# Editing a two-helix minibinder against bacterial RNA polymerase

A tryptophan projected from one helix of the target, a portion of bacterial RNA polymerase, offering its broad indole ring to a binding partner. A 66-residue minibinder lay across this site, its first helix making most of the contacts. Every structure described here, and every gain, loss or neutral effect, was a computational estimate and not a measurement.

Target sequence: MHTDDRENIKATLAGDGEAYARLISRYQDKIGTRMWHFTRDQGIWEELVQDVFVEAYTSLRGFKGKAPFGHWLNRIATRVGYRFWKKRDTTNQTSHLDESTEHKIAAPTSASEDISPKEAADLIHSQLAQLPPRDRLVLSLIYLEQASIAEAAQLSGWSQSMVKVQAYRARKKLKRLLEKEQKND

Starting binder: MSKKEELYELVADGLMIFLVYFIYKEEAEELKESGGDEERIKELEKSLEWMEKLFKQFKKEAEELQ

Structure prediction before any mutation:
Amino acid sequence: MHTDDRENIKATLAGDGEAYARLISRYQDKIGTRMWHFTRDQGIWEELVQDVFVEAYTSLRGFKGKAPFGHWLNRIATRVGYRFWKKRDTTNQTSHLDESTEHKIAAPTSASEDISPKEAADLIHSQLAQLPPRDRLVLSLIYLEQASIAEAAQLSGWSQSMVKVQAYRARKKLKRLLEKEQKND
Amino acid sequence: MSKKEELYELVADGLMIFLVYFIYKEEAEELKESGGDEERIKELEKSLEWMEKLFKQFKKEAEELQ
Repeated sequence: MHTDDRENIKATLAGDGEAYARLISRYQDKIGTRMWHFTRDQGIWEELVQDVFVEAYTSLRGFKGKAPFGHWLNRIATRVGYRFWKKRDTTNQTSHLDESTEHKIAAPTSASEDISPKEAADLIHSQLAQLPPRDRLVLSLIYLEQASIAEAAQLSGWSQSMVKVQAYRARKKLKRLLEKEQKND
Repeated sequence: MSKKEELYELVADGLMIFLVYFIYKEEAEELKESGGDEERIKELEKSLEWMEKLFKQFKKEAEELQ
């Protein structure tokens, strides 16, 4: 844990709003990057970033210092993003099913060397959006955040044994989606 | 969108591609260890090589946005 984090946390809990602004300033780049994983809409992204720091503030008394503050903050960011995915699935599931899903990335030809990094990321994002929110969460936890099985279970709501099974199933589903045009003629 | 927000999105895009890269790399390694499907291994390695070129572009673009 950074020494400055511990001091700023203590000062924030004592009512020093400038100390919290310093914590935000230290972590906003990391959190900003992370929340783009959950949405491609700038307005929603701004709201999610704000939600992370608001929730961190209201939960700060619960931070015990057993893990680095940055790690604790990342768990909050993941919960905020996962909550957004669940809400979106119940209220507007059709928003990303259209023309953007025509791209492929699996087994690309050499002719695809002209595809921009952003176009490749958009394709992957559109295929991930077809997975249930919990599948997306587990893949992100395992492959991007290197979460322990225990952490992934806590955040997903699955048992530890189920996390292993569901991670396997989730990556099979993703591979099928990335490769499905070869099968669905 | 500000330059800083562009950097955040660019880094997040790279991580998205890394997710697929790692999944495919695991499969390729498992197949090599088992003496498995040689055509699938070649297909996976072409995809991995292509994604490695994309990572170089992401790194270069991120450095330009600093």

Each candidate was made from the template, the best design up to that point, and compared with it. Edited residues belong to the binder, and the partners they touch belong to the target. Both chains had an Arg40, so its owner is always stated.

## D13Y/I23F

Asp13 formed a salt bridge with target Arg40 and touched Ala121, while Ile23 rested against Tyr143, Arg171 and Lys175. The predicted effect on affinity was strongly detrimental. No reliable binding arrangement emerged, perhaps because one or both aromatic rings were too large for their sites.

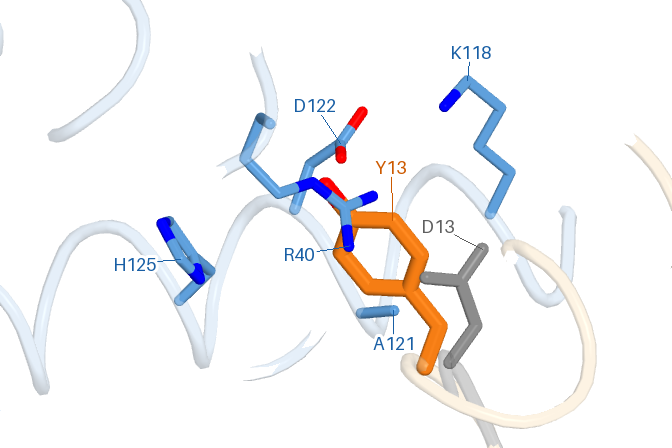
D13Y laid onto the template's pose near target Arg40 and Ala121, with the old side chain gray, the new one orange and target residues blue. Here and below, any dashes link polar atoms that lie close in one sampled model; some don't hold up in repeat predictions, and the text doesn't count them.

## E5D/L15A

Glu5 hydrogen-bonded to Gln42 and touched Trp45, close to the like-charged Glu46. Leu15 only grazed Thr33 and Leu144. With these edits, the binder was predicted to bind about as before. Asp5 kept the Trp45 contact, and losing the hydrogen bond may have been offset by withdrawing from Glu46. Ala15 remained peripheral.

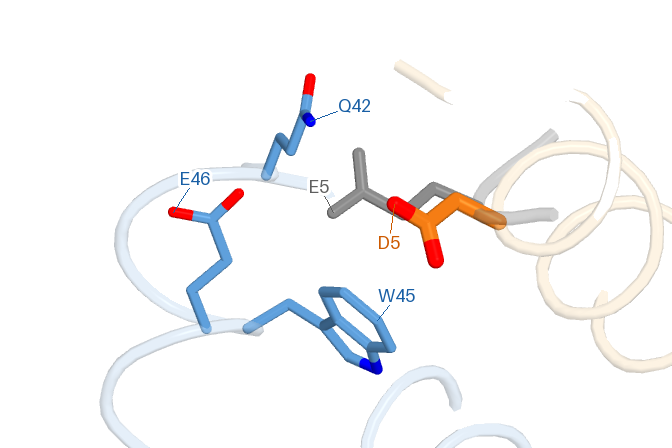
E5D beside target Gln42, Trp45 and Glu46.

## V11I/E27R

Val11 lay against Thr33, and Glu27 paired with Lys175. Owing to these edits, the modelled complex weakened greatly. Its geometry became uncertain. Arginine would have placed a positive charge beside the lysine, a plausible cause, although the larger Ile11 could have contributed.

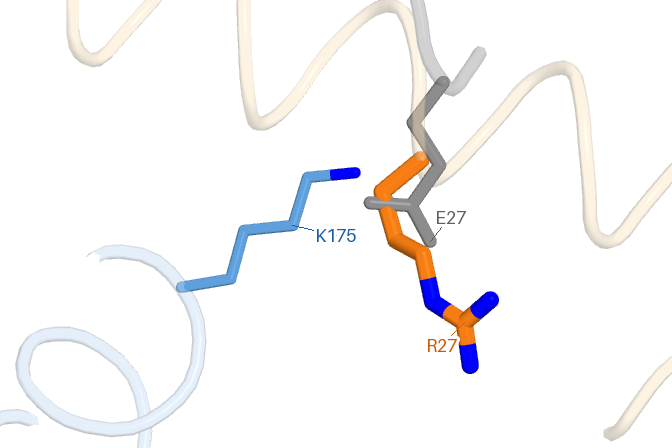
E27R beside target Lys175.

## Y24G/R40N

Tyr24 leaned on Lys175 and hydrogen-bonded to Glu179, which also formed a salt bridge with binder Arg40. After these edits, the binder was expected to bind far more loosely. It found no dependable placement. Both links to Glu179 had been removed, and glycine may also have destabilized the helix.

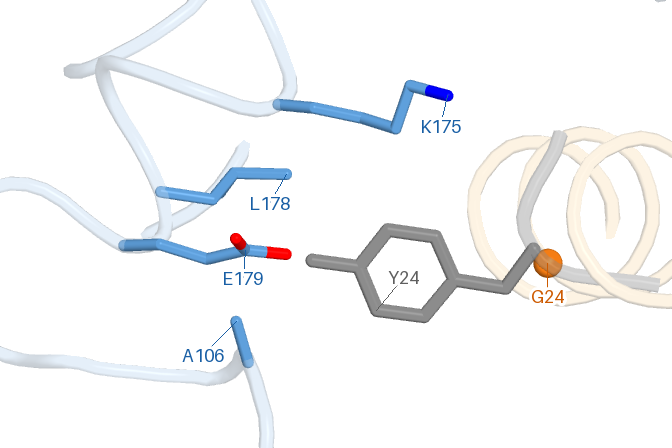
Y24G laid onto the template's pose near target Lys175, Leu178 and Glu179.

## Y8M/M16V

Tyr8 hydrogen-bonded to Asp29 and also touched Gly32, Thr33 and Trp45. Met16 reached His37, Ile124, His125 and Leu128. For this candidate, binding was expected to increase, and it became the template. Met8 retained contact with Asp29, Gly32 and Trp45, while Val16 sat against Ala121, Ile124 and His125. These slimmer side chains may have let the helix settle more comfortably, but the contacts offered no clear explanation.

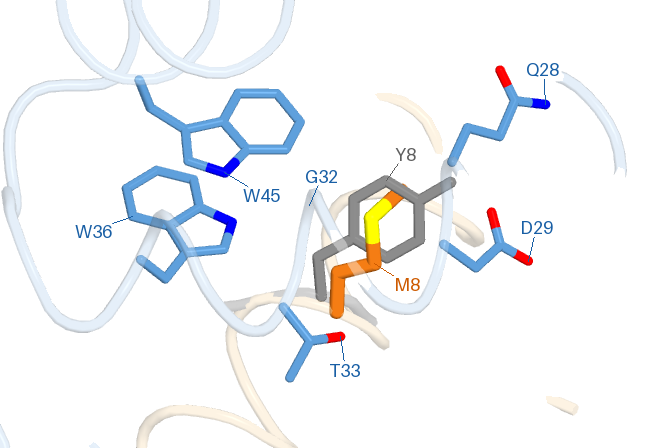
Y8M among target Asp29, Gly32, Thr33 and Trp45.

## A12Q/D13T/E27I/Q57R

Ala12 touched Thr33 and Trp36, Asp13 paired with target Arg40, Glu27 paired with Lys175, and Gln57 rested on Pro117. The edits were predicted to make the binder much less potent. Gln12 and Arg57 gained hydrogen bonds to the backbones of Thr33 and Ile115, respectively. However, Thr13 and Ile27 could not form salt bridges, and binder Met1 left Trp36 and Gln42. The losses apparently outweighed the gains.

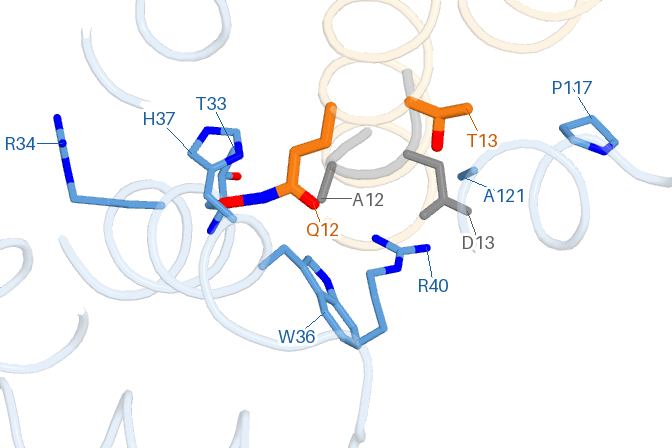
A12Q and D13T near target Thr33, Trp36, His37 and Arg40.

## D13W/F22M

Asp13 lay between target Arg40 and Ala121, and Phe22 touched Tyr143. The computed effect on affinity was severely detrimental. As with tyrosine at position 13, no credible complex formed. This suggested little room for a ring there, though neither edit was tested alone.

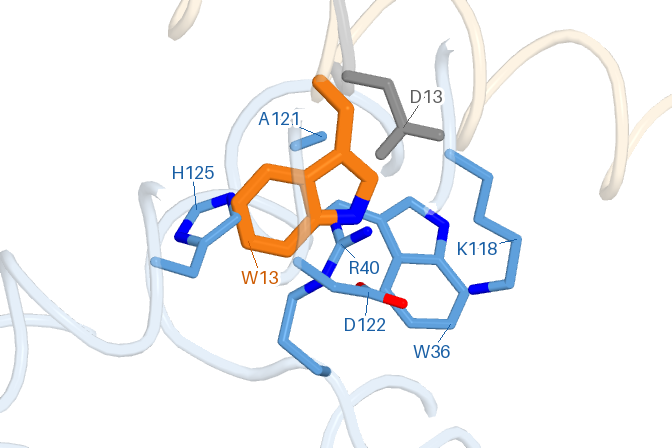
D13W laid onto the template's pose near target Arg40, Lys118 and Ala121.

## M8G/Y24D

Met8 touched Asp29, Gly32 and Trp45, while Tyr24 engaged Lys175 and Glu179. This candidate was predicted to bind much less readily. Gly8 scarcely reached the target, the binder shifted, and its Phe22 left Tyr143. Asp24 gained a salt bridge with Lys175, which apparently could not compensate for the loss of two large side chains.

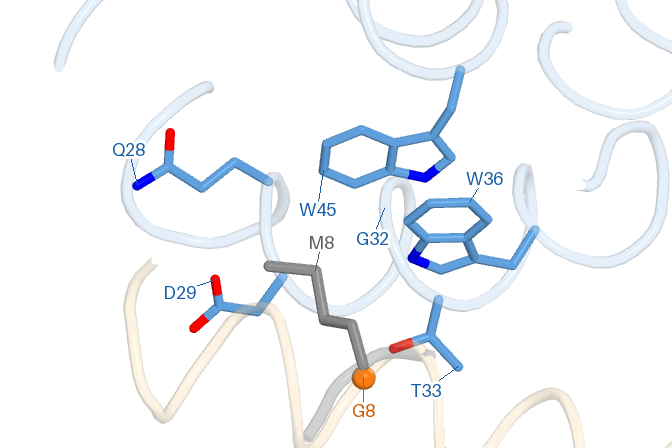
M8G near target Asp29, Trp36 and Trp45.

## M1L/K4N/E26F/R40D

Met1 touched Trp36 and Gln42. Lys4, Glu26 and binder Arg40 formed salt bridges with Asp29, Arg171 and Glu179, respectively, and Glu26 also hydrogen-bonded to Tyr143. With these edits, the modelled complex weakened sharply. Leu1 kept only Gln42, Asn4 hydrogen-bonded to Asp29, Phe26 skimmed Arg171, and Asp40 had no lasting partner. Losing the original charge pairs probably cost more than binder Glu27 and Glu30 recovered by pairing with Lys172.

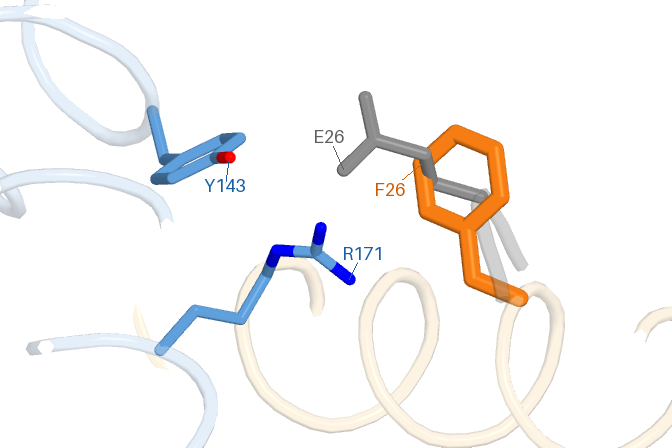
E26F beside target Tyr143 and Arg171.

## A12Y/D13N/L19M/L54A

Ala12 touched Thr33 and Trp36, and Asp13 paired with target Arg40. Leu19 lay against Leu139, Tyr143 and Leu144, and Leu54 against Pro117. After these edits, the binder was expected to bind more tightly, and all were carried forward.

Tyr12 stretched across target Trp36, His37, Arg40 and Leu144 and hydrogen-bonded to His125. Met19 exchanged Leu144 for Leu128 and Leu174. Asn13 kept Ala121 while binder Glu9 took over the salt bridge, and Ala54 still touched Pro117. Fuller packing at positions 12 and 19 was a likely reason, although no edit could be credited separately.

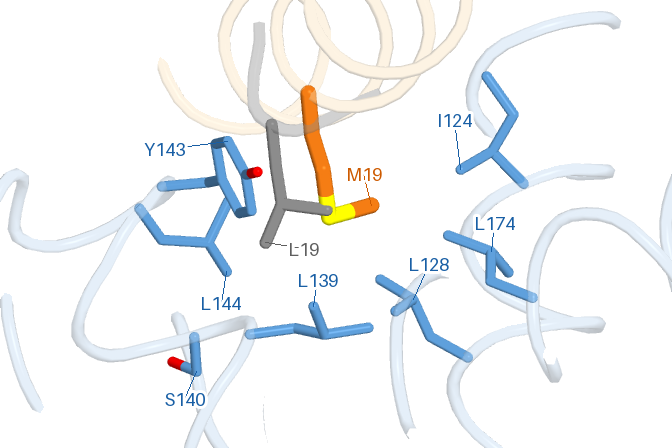
L19M among target Leu128, Leu139, Tyr143 and Leu174.

## E5M/I17M

Glu5 hydrogen-bonded to Gln42, and Ile17 touched Ala121. Binding of this candidate was expected to increase, making it the new template. Met5 spread over Trp36, Gln42 and Trp45, while Met17 reached Pro117, Ala120, Ala121 and Ile124. Long, flexible side chains probably covered these largely nonpolar surfaces more completely.

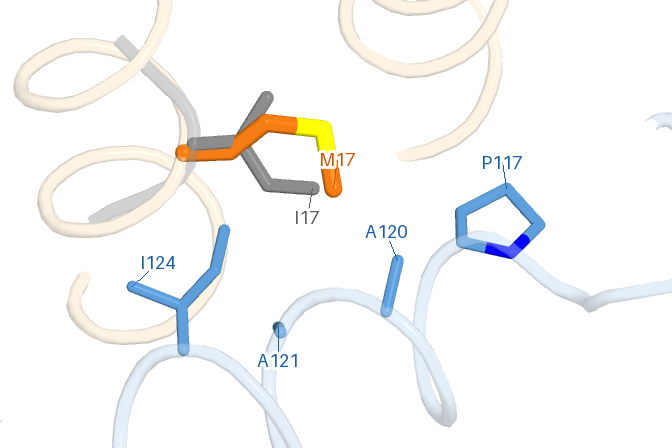
I17M beside target Pro117, Ala120, Ala121 and Ile124.

## Y24H/R40F

Tyr24 rested on Lys175, and binder Arg40 paired with Glu179. The edits were predicted to leave the binder far less potent. No trustworthy arrangement was found. Histidine offered a smaller ring and phenylalanine no charge, so the hold on this target helix may again have been lost.

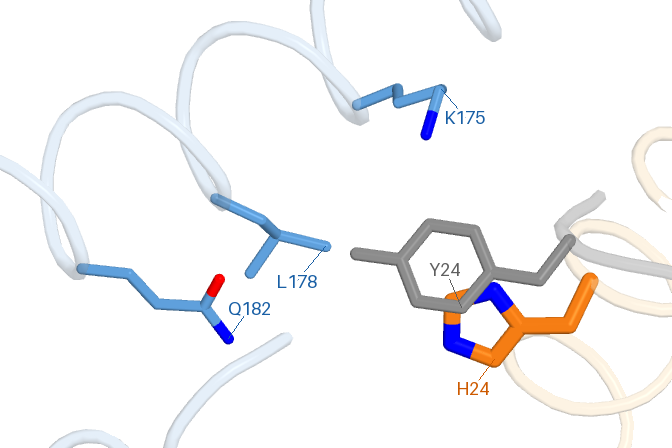
Y24H near target Lys175, Leu178 and Gln182.

## K4R/E9K/Y12F/L15A

Lys4 paired with Asp29, and Glu9 with target Arg40. Tyr12 hydrogen-bonded to His125, and Leu15 now packed against Leu144. The predicted effect on affinity was strongly detrimental. Both salt bridges disappeared, Lys9 lay on Trp36, and Ala15 hardly reached Leu144. Phe12 preserved the ring's packing but lacked the hydrogen-bonding hydroxyl. These losses, together with a positive charge near target Arg40, probably combined.

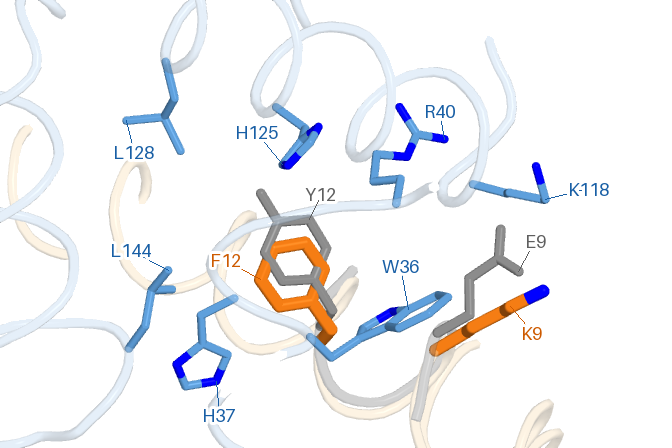
Y12F and E9K near target Trp36, His37, Arg40 and His125.

## E9T/Q57E

Glu9 paired with target Arg40, and Gln57 touched Pro117. This candidate was predicted to bind about as readily as the template, which was retained. Thr9 hydrogen-bonded to Trp36, and Glu57 stayed on Pro117. The salt bridge thus seemed dispensable, at least when another polar contact replaced it.

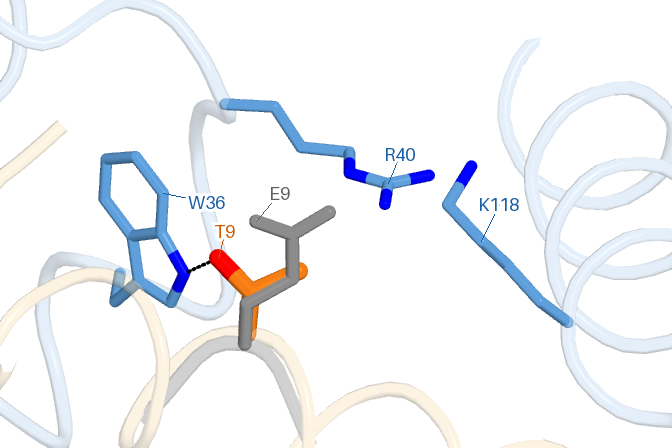
E9T near target Trp36, Arg40 and Lys118.

## M5L/E9A/K46R/W50M

Met5 covered Trp36, Gln42 and Trp45, Glu9 paired with target Arg40, and Lys46 brushed Ala111. Trp50 hydrogen-bonded to the Ser112 backbone and lay against Ile115, Ser116 and Ala120. Owing to these edits, the modelled complex weakened. Leu5 lost Trp45, Ala9 touched only Trp36, Arg46 found no stable partner, and Met50 merely grazed Glu113. Releasing the target loop held by Trp50 was a plausible contributor.

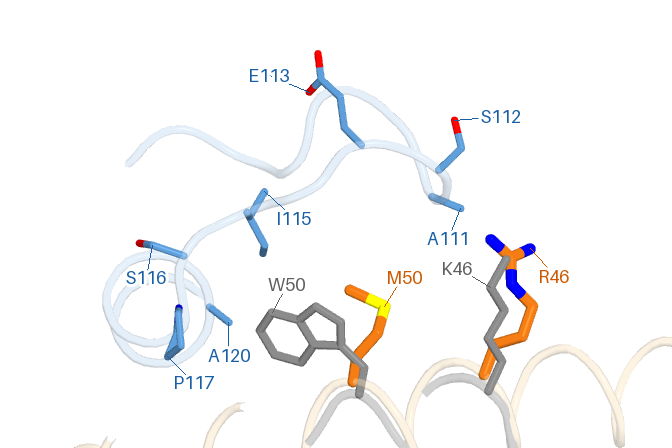
W50M and K46R beside the target segment from Ala111 to Ala120.

## M8T/M17Y/E43G/F58W

Met8 touched Trp36 and Trp45, and Met17 spanned Pro117, Ala120, Ala121 and Ile124. Glu43 brushed Gln182, and Phe58 rested on Pro117. After these edits, the binder was expected to bind far more loosely. Its placement was unresolved. Threonine may have been too short for the tryptophans, or the larger rings may have crowded Pro117.

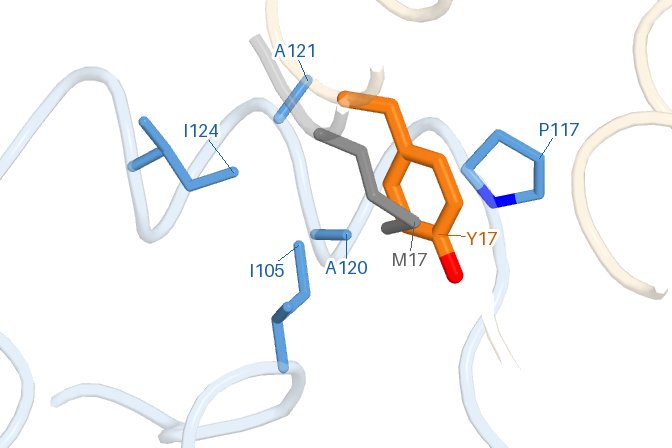
M17Y near target Pro117, Ala120, Ala121 and Ile124.

## The resulting design

The best design carried E5M/Y8M/A12Y/D13N/M16V/I17M/L19M/L54A. It had a confidently modelled interface and was predicted to bind far better than the starting binder.

Final binder: MSKKMELMELVYNGLVMFMVYFIYKEEAEELKESGGDEERIKELEKSLEWMEKAFKQFKKEAEELQ

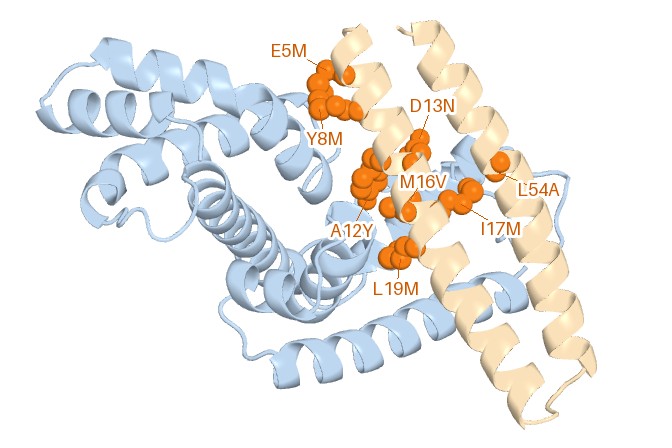
The final complex, with the target pale blue, the binder pale orange and the side chains that differ from the start as orange spheres.

## What the predictions favored

Because edits always came in groups, the preferences at individual positions remained inferences. The predictions favored a largely nonpolar face on the binder's first helix. Methionines at 5 and 8 covered target Trp36 and Trp45, and tyrosine at 12 joined ring packing to a hydrogen bond with His125. Valines at 16 and 20 and methionine at 17 fitted around Ile124, while methionine at 19 reached the leucines near Tyr143. Position 13 suited a small polar residue, with asparagine hydrogen-bonding to target Arg40 in the final model.

Around this core, the predictions favored keeping binder Lys4 opposite Asp29, Ile23, Tyr24 and Glu27 against Lys175, and binder Arg40 opposite Glu179. On the second helix, Trp50 held the target loop around Ile115. Positions 9 and 57 tolerated threonine and glutamate, respectively.

The changes to avoid, each seen only in candidates predicted to bind less well, were aromatic rings at 13, 17 or 23, very short side chains at 8, positive charges at 9 or 27, and loss of binder Tyr24, Arg40 or Trp50.